# Redesigning an antibody Fv against a CENP-V/GFA domain protein

The target is a CENP-V/GFA domain-containing protein from Dothideomycetes.

Target sequence: MNGSCQCGSVKFTTPTTQPIRLYCCHCLHCQKQSTSAFGTSAIFPAFSLPKDAPVGLWVNKKTDSGKAMNCYFCKNCGSRIMHDRGIGTVSVKGGLLDGLDWNDGIHIWTKRAVVPIPQGAVTHEGQPPSNENKKPLHQANY

Starting Fv, with the heavy chain (HC) and light chain (LC) each numbered sequentially: VH: QVQLVQSGAEVKKPGASVKVSCKAFGYTFTDFSMHWVRQAPGQGLEWVGWIDLDNGDTNYAQKFQGRVTMTRDTSISTAYMELSRLRSDDTAVYYCARAANGKALFFIWGQGTMVTVSS VL: DIQMTQSPSSVSASVGDRVTIACRASESVNESLNWYQQRPGKAPQLLIYAVEYLESGVPSRFSGSGSGTDFTLTINSLQPEDFATYYCQQSKDESGTFGGGTKLEIK

Predicted complex (target, then binder):
Amino acid sequence: MNGSCQCGSVKFTTPTTQPIRLYCCHCLHCQKQSTSAFGTSAIFPAFSLPKDAPVGLWVNKKTDSGKAMNCYFCKNCGSRIMHDRGIGTVSVKGGLLDGLDWNDGIHIWTKRAVVPIPQGAVTHEGQPPSNENKKPLHQANY
Amino acid sequence: QVQLVQSGAEVKKPGASVKVSCKAFGYTFTDFSMHWVRQAPGQGLEWVGWIDLDNGDTNYAQKFQGRVTMTRDTSISTAYMELSRLRSDDTAVYYCARAANGKALFFIWGQGTMVTVSS
Amino acid sequence: DIQMTQSPSSVSASVGDRVTIACRASESVNESLNWYQQRPGKAPQLLIYAVEYLESGVPSRFSGSGSGTDFTLTINSLQPEDFATYYCQQSKDESGTFGGGTKLEIK
């Protein structure tokens, strides 16, 4: 799956054609990070942004999990691109990706939502159950 | 269909070189890295190294430094691994495997190329 | 270099059995630990990535667990097609170090 920052200076390709999960997160941190009603996170197997791209790093040490989170952004336009906690997956900011099916979006932290949640969406008032992260929503297409 | 197709089996004498090719189909070749992994008969998998298919940068396992060269030809979507000064313990099946940038996670594998080194 | 150790090196089991395979890293790989299946005469195939995520098309009888340095692959209710060799592999960095493999044979 192809993606880029707002200005196009950082371009990347994900390891799979579909995310493991797609989240619409209504927590306060995601509202601030996205400067919007909620943040979007597409979970992928871990990968690196291009070494030659203008990528900045902010290390967020104040996470709910207690693990430091590496927050990558474009130095030219400020787009937040991906979050990496040093685990086997990364969170790509969903608005940067081409071809996501937003009907697969799981709305989490809905107790803090400031906009209506779409009817029929899978929702959690807080964090999602860990078992829902084990299988892809769609089969990868080789 | 995403696919990696490797060149055919090779028989070489000690001291020779071998060059194995790996042609990519069904995706944008330069969007990924290519890794090489070998397997001696009856043995486990051994990582050889990688090449960045866009810029040509390489990284080799220490055991192969000075004997292995990885190259690519982007015009025909083909990666190459050349191993020189062959010896009998280089007899193995050599696989190419596609990985996303920066990580050795292999979603797509070639069919393998048997290289036999014998006197 | 990160070294990966698998145990056992081989196991004999019957169809329907439950099997566990252990993998240990010489240093923490966090959750960047993957499992591959190799059937005789075939290329390896990715089975599980990031400890616990099943690759597309992998049956739910396969599962992975662990963190840091100690990891386990579990196969519930073995099927005839599961008799193969299994490899763990770290992907924490740009190199990919494999475990020695575990051959699963029919009893």
């Amino acid at each position: 799956m192809n993606g880029s920052c707002q200005c196009g200076s950082v371009k990347f390709t994900t390891p799979t054609t579909q995310p493991i999960r797609l989240y619409c997160c209504h927590c306060l941190h995601c509202q601030k990070q996205s400067t919007s009603a909620f943040g979007t996170s597409a979970i992928f197997p871990a990968f690196s942004l291009p070494k030659d791209a203008p990528v900045g790093l902010w290390v967020n040490k104040k996470t709910d999990s207690g693990k430091a989170m590496n927050c990558y952004f474009c130095k030219n336009c400020g787009s937040r691109i991906m979050h990496d906690r040093g685990i086997g997956t990364v969170s790509v900011k969903g608005g940067l990706l081409d071809g996501l099916d937003w009907n697969d979006g799981i709305h989490i932290w809905t107790k803090r939502a400031v906009v209506p949640i779409p009817q029929g969406a899978v929702t959690h008032e807080g964090q999602p159950p860990s078992n829902e992260n084990k299988k892809p929503l769609h089969q990868a297409n080789y | 269909q995403v696919q990696l197709v490797q060149s055919g089996a090779e028989v070489k004498k000690p001291g020779a070189s071998v060059k194995v090719s790996c042609k990519a189909f069904g995706y944008t070749f330069t969007d990924f890295s290519m890794h090489w992994v070998r397997q001696a008969p009856g043995q486990g998998l051994e990582w050889v190294g990688w090449i960045d298919l866009d810029n040509g940068d390489t990284n080799y396992a220490q055991k192969f430094q000075g004997r292995v060269t990885m190259t690519r030809d982007t015009s025909i979507s083909t990666a190459y691994m050349e191993l020189s000064r062959l010896r009998s313990d280089d007899t193995a099946v050599y696989y190419c495997a596609r990985a996303a940038n920066g990580k050795a996670l292999f979603f797509i594998w070639g069919q393998g190329t048997m290289v036999t080194v014998s006197s | 270099d990160i070294q990966m150790t698998q145990s056992p090196s081989s196991v004999s089991a019957s169809v329907g059995d439950r099997v566990t395979i252990a993998c240990r890293a010489s240093e923490s790989v966090n959750e960047s630990l993957n499992w591959y299946q190799q059937r005789p005469g075939k290329a390896p195939q990715l089975l599980i990535y990031a400890v616990e995520y099943l690759e597309s098309g992998v049956p739910s009888r396969f599962s992975g667990s662990g963190s840091g340095t100690d990891f386990t692959l579990t196969i519930n209710s073995l099927q005839p097609e599961d008799f193969a060799t299994y490899y763990c592999q770290q992907s924490k960095d740009e190199s990919g170090t494999f475990g020695g493999g575990t051959k699963l044979e029919i009893k």

All structures and outcomes here are computed predictions rather than measurements, and real binding may differ.

## Trial 1: LC E31S

LC E31, in CDR-L1, rests against I87 in a loop of the target. The change swaps this long, acidic side chain for a small, neutral serine. The resulting Fv is predicted to be a looser binder than the starting design, which remains the baseline.

The variant cannot be placed on the target with confidence, so its contacts are unknown. Glutamate's carbon stem may offer I87 a nonpolar surface that serine is too short to supply.

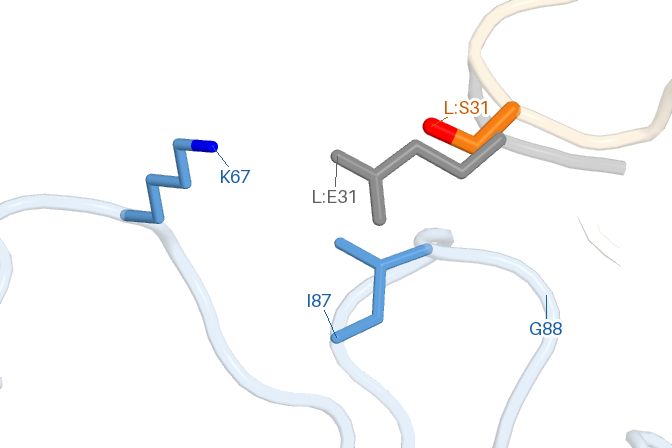
LC E31S beside target K67, I87 and G88, with the old side chain in gray, the new one in orange and target residues in blue. In every panel, a dashed line is a polar contact in that particular model; the discussion ignores those that don't recur across predictions.

## Trial 2: LC S32N

Next along CDR-L1, LC S32 only grazes target I87 and G88. Asparagine is a little longer and ends in an amide. The bottom line on LC S32N is improved predicted binding, and this variant becomes the baseline.

LC N32 hydrogen-bonds to the backbone of target G86 and G88. Glycines leave the backbone accessible, and the amide probably has the reach to use it. Elsewhere, HC D31 gains a hydrogen bond to target T13, while LC E55 loses both its hydrogen bond and its packing with target Y142.

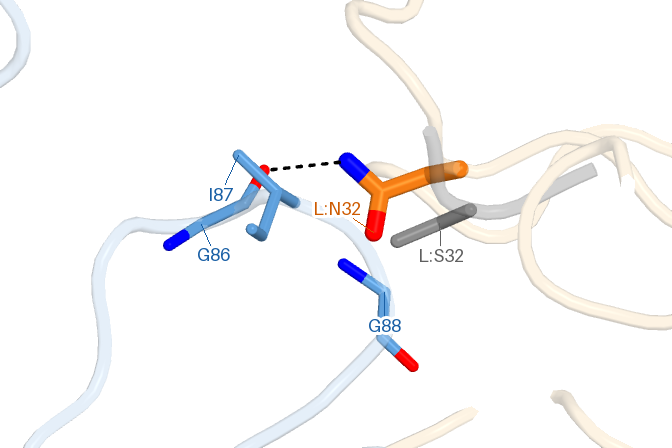
LC S32N with target G86, I87 and G88.

## Trial 3: LC N30Y

LC N30, also in CDR-L1, hydrogen-bonds to target K67 and the backbone of target G86. Replacing it with tyrosine leaves the Fv's predicted hold far looser than the baseline's, so the asparagine stays.

No reliable bound structure emerges. A bulky ring probably cannot reproduce the compact amide's hydrogen bonds, and it may crowd the target loop too.

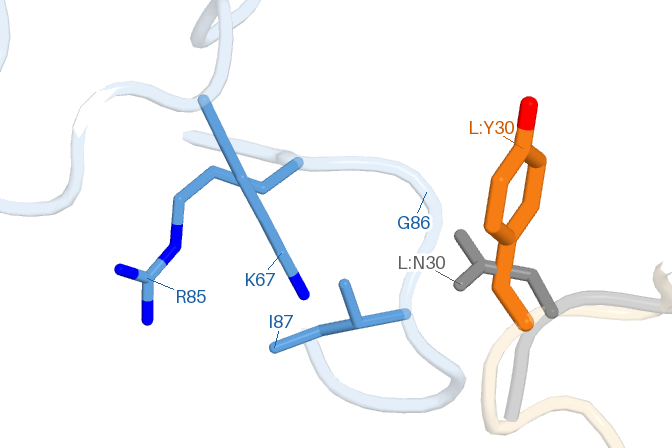
LC N30Y with target K67, R85, G86 and I87.

## Trial 4: HC W50E + HC A100V + HC G102Q

HC W50 in CDR-H2 brushes target K51. In CDR-H3, HC A100 sits against target P15, and HC G102 makes light contact with target S48. With glutamate, valine and glutamine in their places, the Fv is expected to be a much looser binder than the baseline. None of the changes is kept.

The modelled complex is too uncertain to interpret. Removing a large aromatic, crowding the proline or giving up a flexible glycine could each hurt, and this trial cannot separate them.

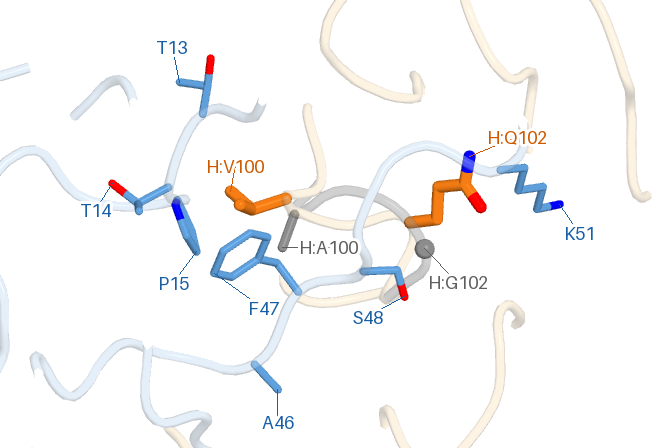
HC A100V + HC G102Q laid onto the baseline's pose, near target T13, P15, A46, F47, S48 and K51.

## Trial 5: HC K103I

HC K103, in CDR-H3, lies against target A46. Isoleucine removes its charge and adds a branch close to the backbone. The verdict on HC K103I is much poorer predicted binding, and the lysine is retained.

The variant has no dependable placement on the target. A slender, flexible lysine may fit along this surface in a way that a stubbier side chain cannot, however hydrophobic it is.

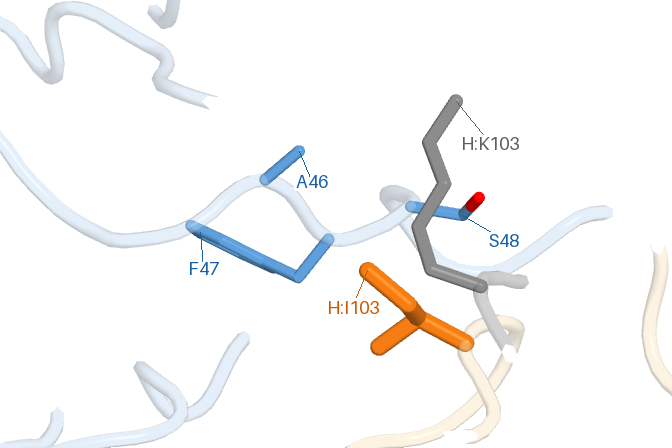
HC K103I with target A46, F47 and S48.

## Trial 6: LC L54Y

LC L54, in CDR-L2, shares a backbone-to-backbone hydrogen bond with target K134. Changing it to tyrosine leaves the predicted hold about as it was, and the baseline keeps its leucine.

LC Y54 lies against target K134 and K135, but the backbone bond is no longer seen. Aromatic rings pair well with lysine side chains, so one modest interaction may simply have replaced another.

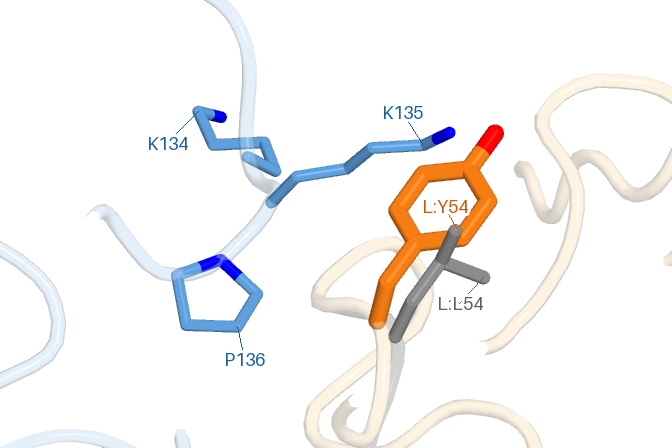
LC L54Y with target K134, K135 and P136.

## Trial 7: HC F32Y

HC F32, in CDR-H1, leans on T13 in a strand of the target. Tyrosine adds just a hydroxyl to the ring, and the result is a looser predicted binder than the baseline. The phenylalanine stays.

HC Y32 hydrogen-bonds to the backbone of target T14 in place of packing against T13. HC F107 and LC E55 also regain contact with target Y142. The new bond may not repay the lost packing and the cost of taking a hydroxyl out of water.

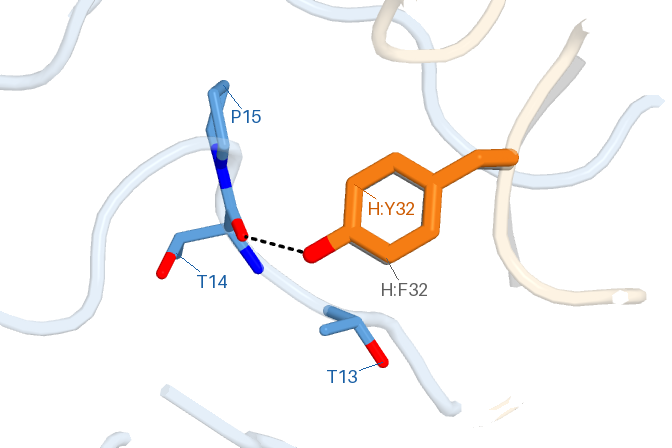
HC F32Y with target T13, T14 and P15.

## Trial 8: HC D31Y + HC A100I + LC L54E

HC D31 touches and hydrogen-bonds to target T13, HC A100 meets target P15, and LC L54 has its backbone bond to target K134. The changes enlarge both HC residues and put a negative charge on the LC. Taken together, they give far poorer computed binding, and all are dropped.

There is no trustworthy structure to inspect. As in trial 4, a branched residue replaces HC A100, which hints that space near target P15 is limited. Either of the other changes could also be responsible.

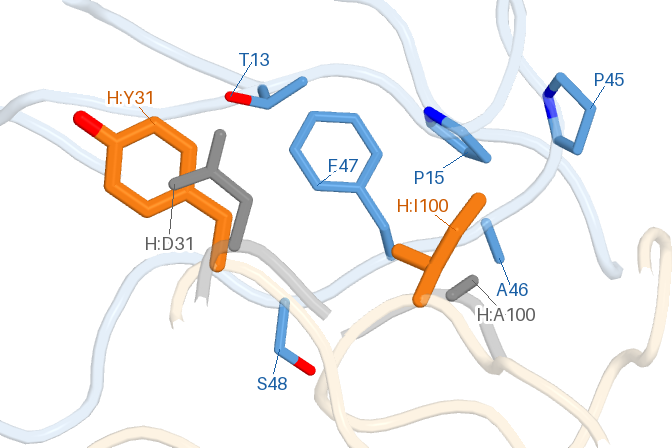
HC D31Y + HC A100I laid onto the baseline's pose, near target T13, P15, P45, A46, F47 and S48.

## Trial 9: HC A100R + HC F107I + LC E31D

Here HC A100, beside target P15, becomes a long, charged arginine. HC F107, a CDR-H3 ring resting on target T16 and P45, becomes isoleucine, and LC E31, against target I87, shortens to aspartate. This combination leaves the modelled grip far looser than the baseline's and is set aside.

The prediction does not settle on a convincing complex. Crowding at HC 100, loss of the ring at HC 107 and shorter reach at LC 31 are all plausible causes, the last echoing trial 1.

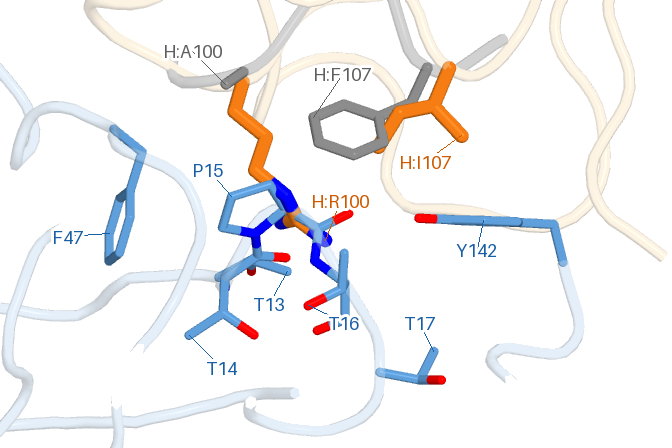
HC A100R + HC F107I laid onto the baseline's pose, near target T13, P15, T16, F47 and Y142.

## Trial 10: HC N101D

HC N101, in CDR-H3, pairs its backbone with that of target S48 through a hydrogen bond. Aspartate has nearly the same shape but carries a negative charge. The resulting Fv is predicted to bind much more loosely than the baseline, so asparagine remains.

The variant's position on the target is uncertain, and the old contact does not explain the loss, since aspartate has the same backbone. Perhaps a charge is costly to bury here, or it alters the loop's shape.

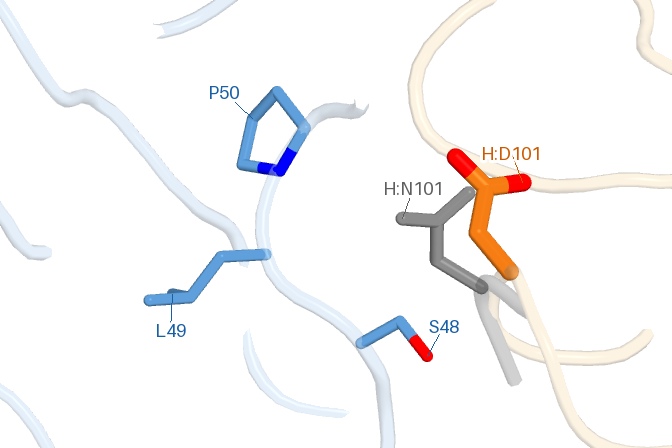
HC N101D with target S48, L49 and P50.

## Trial 11: LC Y53N

LC Y53, in CDR-L2, lies across target I20 and T89. Asparagine replaces its ring with a small polar group. The upshot is far poorer predicted binding, and the tyrosine is kept.

New contacts cannot be assigned with confidence. The likely problem is that asparagine lacks the broad face needed to cover the target's hydrophobic I20.

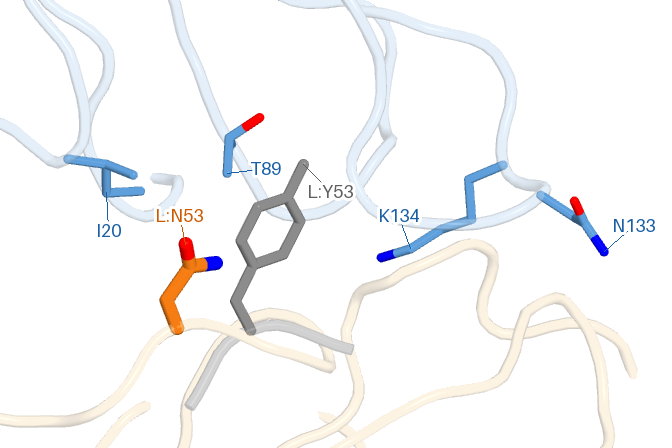
LC Y53N with target I20, T89, N133 and K134.

## Trial 12: LC E55G

LC E55, in CDR-L2, contacts target Y142 in the starting design but has no consistent partner in the baseline. Glycine removes its side chain altogether. LC E55G leaves the predicted hold far tighter, and it joins LC S32N in the new baseline.

LC G55 itself only skims Y142, the last residue of the target sequence. The gains appear in CDR-H3: HC R98 now lies against Y142 and hydrogen-bonds to its backbone, while HC F107 exchanges contact with target T16 for Y142. Removing the glutamate's bulk and charge probably lets the target's tail settle against the HC.

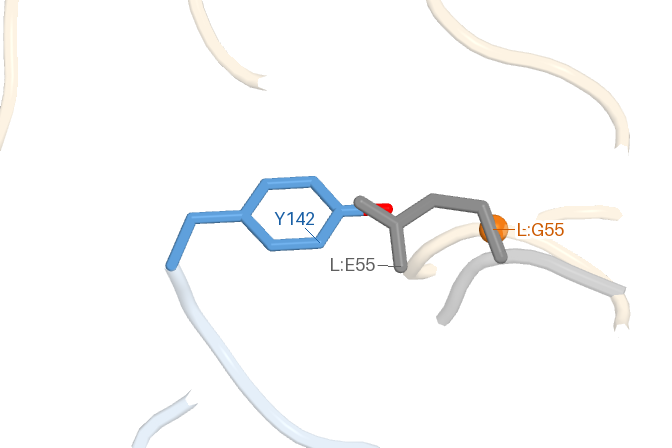
LC E55G with target Y142.

## Trial 13: HC F32Y

The change from trial 7 returns on the new baseline, where HC F32 rests against target P15. The variant is a looser predicted binder than this baseline and is not carried forward.

HC Y32 again trades packing for a hydrogen bond to the backbone of target T14. The same result in two backgrounds suggests that this spot prefers a purely nonpolar ring.

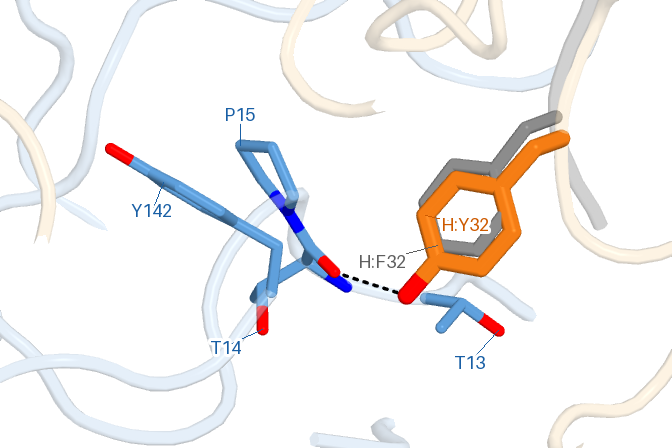
HC F32Y with target T13, T14, P15 and Y142.

## Trial 14: HC S33D + HC D54N + LC S95T

HC S33 in CDR-H1, HC D54 in CDR-H2 and LC S95 in CDR-L3 make no lasting contact with the target. The changes add a negative charge at the first, remove one at the second and add a methyl group at the third. The bottom line is improved predicted binding, and all three enter the baseline.

None of the new residues engages the target consistently either, and HC N101 loses a hydrogen bond to the backbone of target S48, though their backbone pairing survives. The contacts do not explain the gain. Loop shape or charge distribution might, but no single change can take the credit.

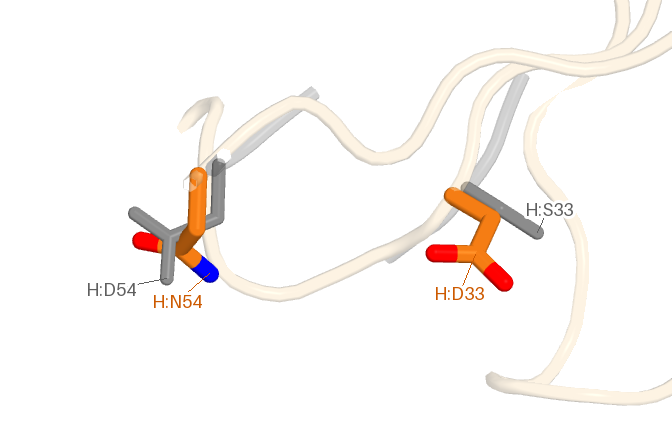
HC S33D + HC D54N, with no target residue close enough to be drawn.

## Trial 15: HC F107I

HC F107 now nestles against target P15, P45 and Y142. Isoleucine, tried earlier in combination, appears here alone. It leaves the expected hold far looser than the baseline's, so the phenylalanine stays.

HC I107 still touches target P15 and Y142 but no longer reaches P45, and HC R98 loses its hydrogen bond to the Y142 backbone. The ring seems to bridge separate parts of the target and steady its tail in a way that the smaller side chain cannot.

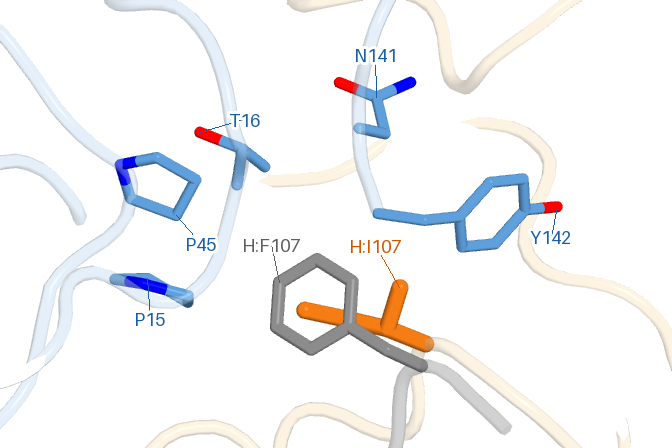
HC F107I with target P15, T16, P45, N141 and Y142.

## The final design: HC S33D + HC D54N + LC S32N + LC E55G + LC S95T

The best design is the baseline reached in trial 14. It is predicted to bind far better than the starting Fv, and its interface is modelled with confidence.

Final sequence: VH: QVQLVQSGAEVKKPGASVKVSCKAFGYTFTDFDMHWVRQAPGQGLEWVGWIDLNNGDTNYAQKFQGRVTMTRDTSISTAYMELSRLRSDDTAVYYCARAANGKALFFIWGQGTMVTVSS VL: DIQMTQSPSSVSASVGDRVTIACRASESVNENLNWYQQRPGKAPQLLIYAVEYLGSGVPSRFSGSGSGTDFTLTINSLQPEDFATYYCQQSKDETGTFGGGTKLEIK

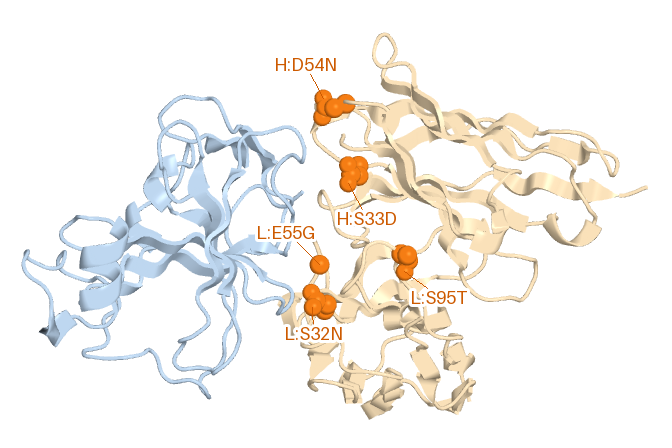
The whole final complex, with the target in pale blue, the binder in pale orange and side chains that differ from the start as orange spheres.

## What this target wants from a binder

The predictions favor aromatic rings on the target's nonpolar patches: HC F107 against P15, P45 and Y142, HC F32 against T13 and P15, and LC Y53 against I20. LC Y49, never varied, adds a ring against target I20 and P45.

At the target loop from G86 to G88, they favor asparagines at LC 30 and LC 32 to hydrogen-bond to the backbone, with the longer LC E31 against I87. Along target A46 to S48, they prefer a flexible lysine at HC 103 and a neutral asparagine at HC 101. Target Y142 appears to need room, and glycine at LC 55 goes with its engagement by HC R98 and HC F107. HC S33D + HC D54N + LC S95T is favored as a set, for reasons that remain unclear.

The predictions argue against replacing the rings at HC 107 or LC 53 with smaller groups, adding a hydroxyl at HC 32, putting a bulky ring at LC 30 or shortening LC 31. They also disfavor an acid at HC 101 and isoleucine at HC 103. Alanine looks the safest choice at HC 100, although larger residues there are tested only alongside other changes.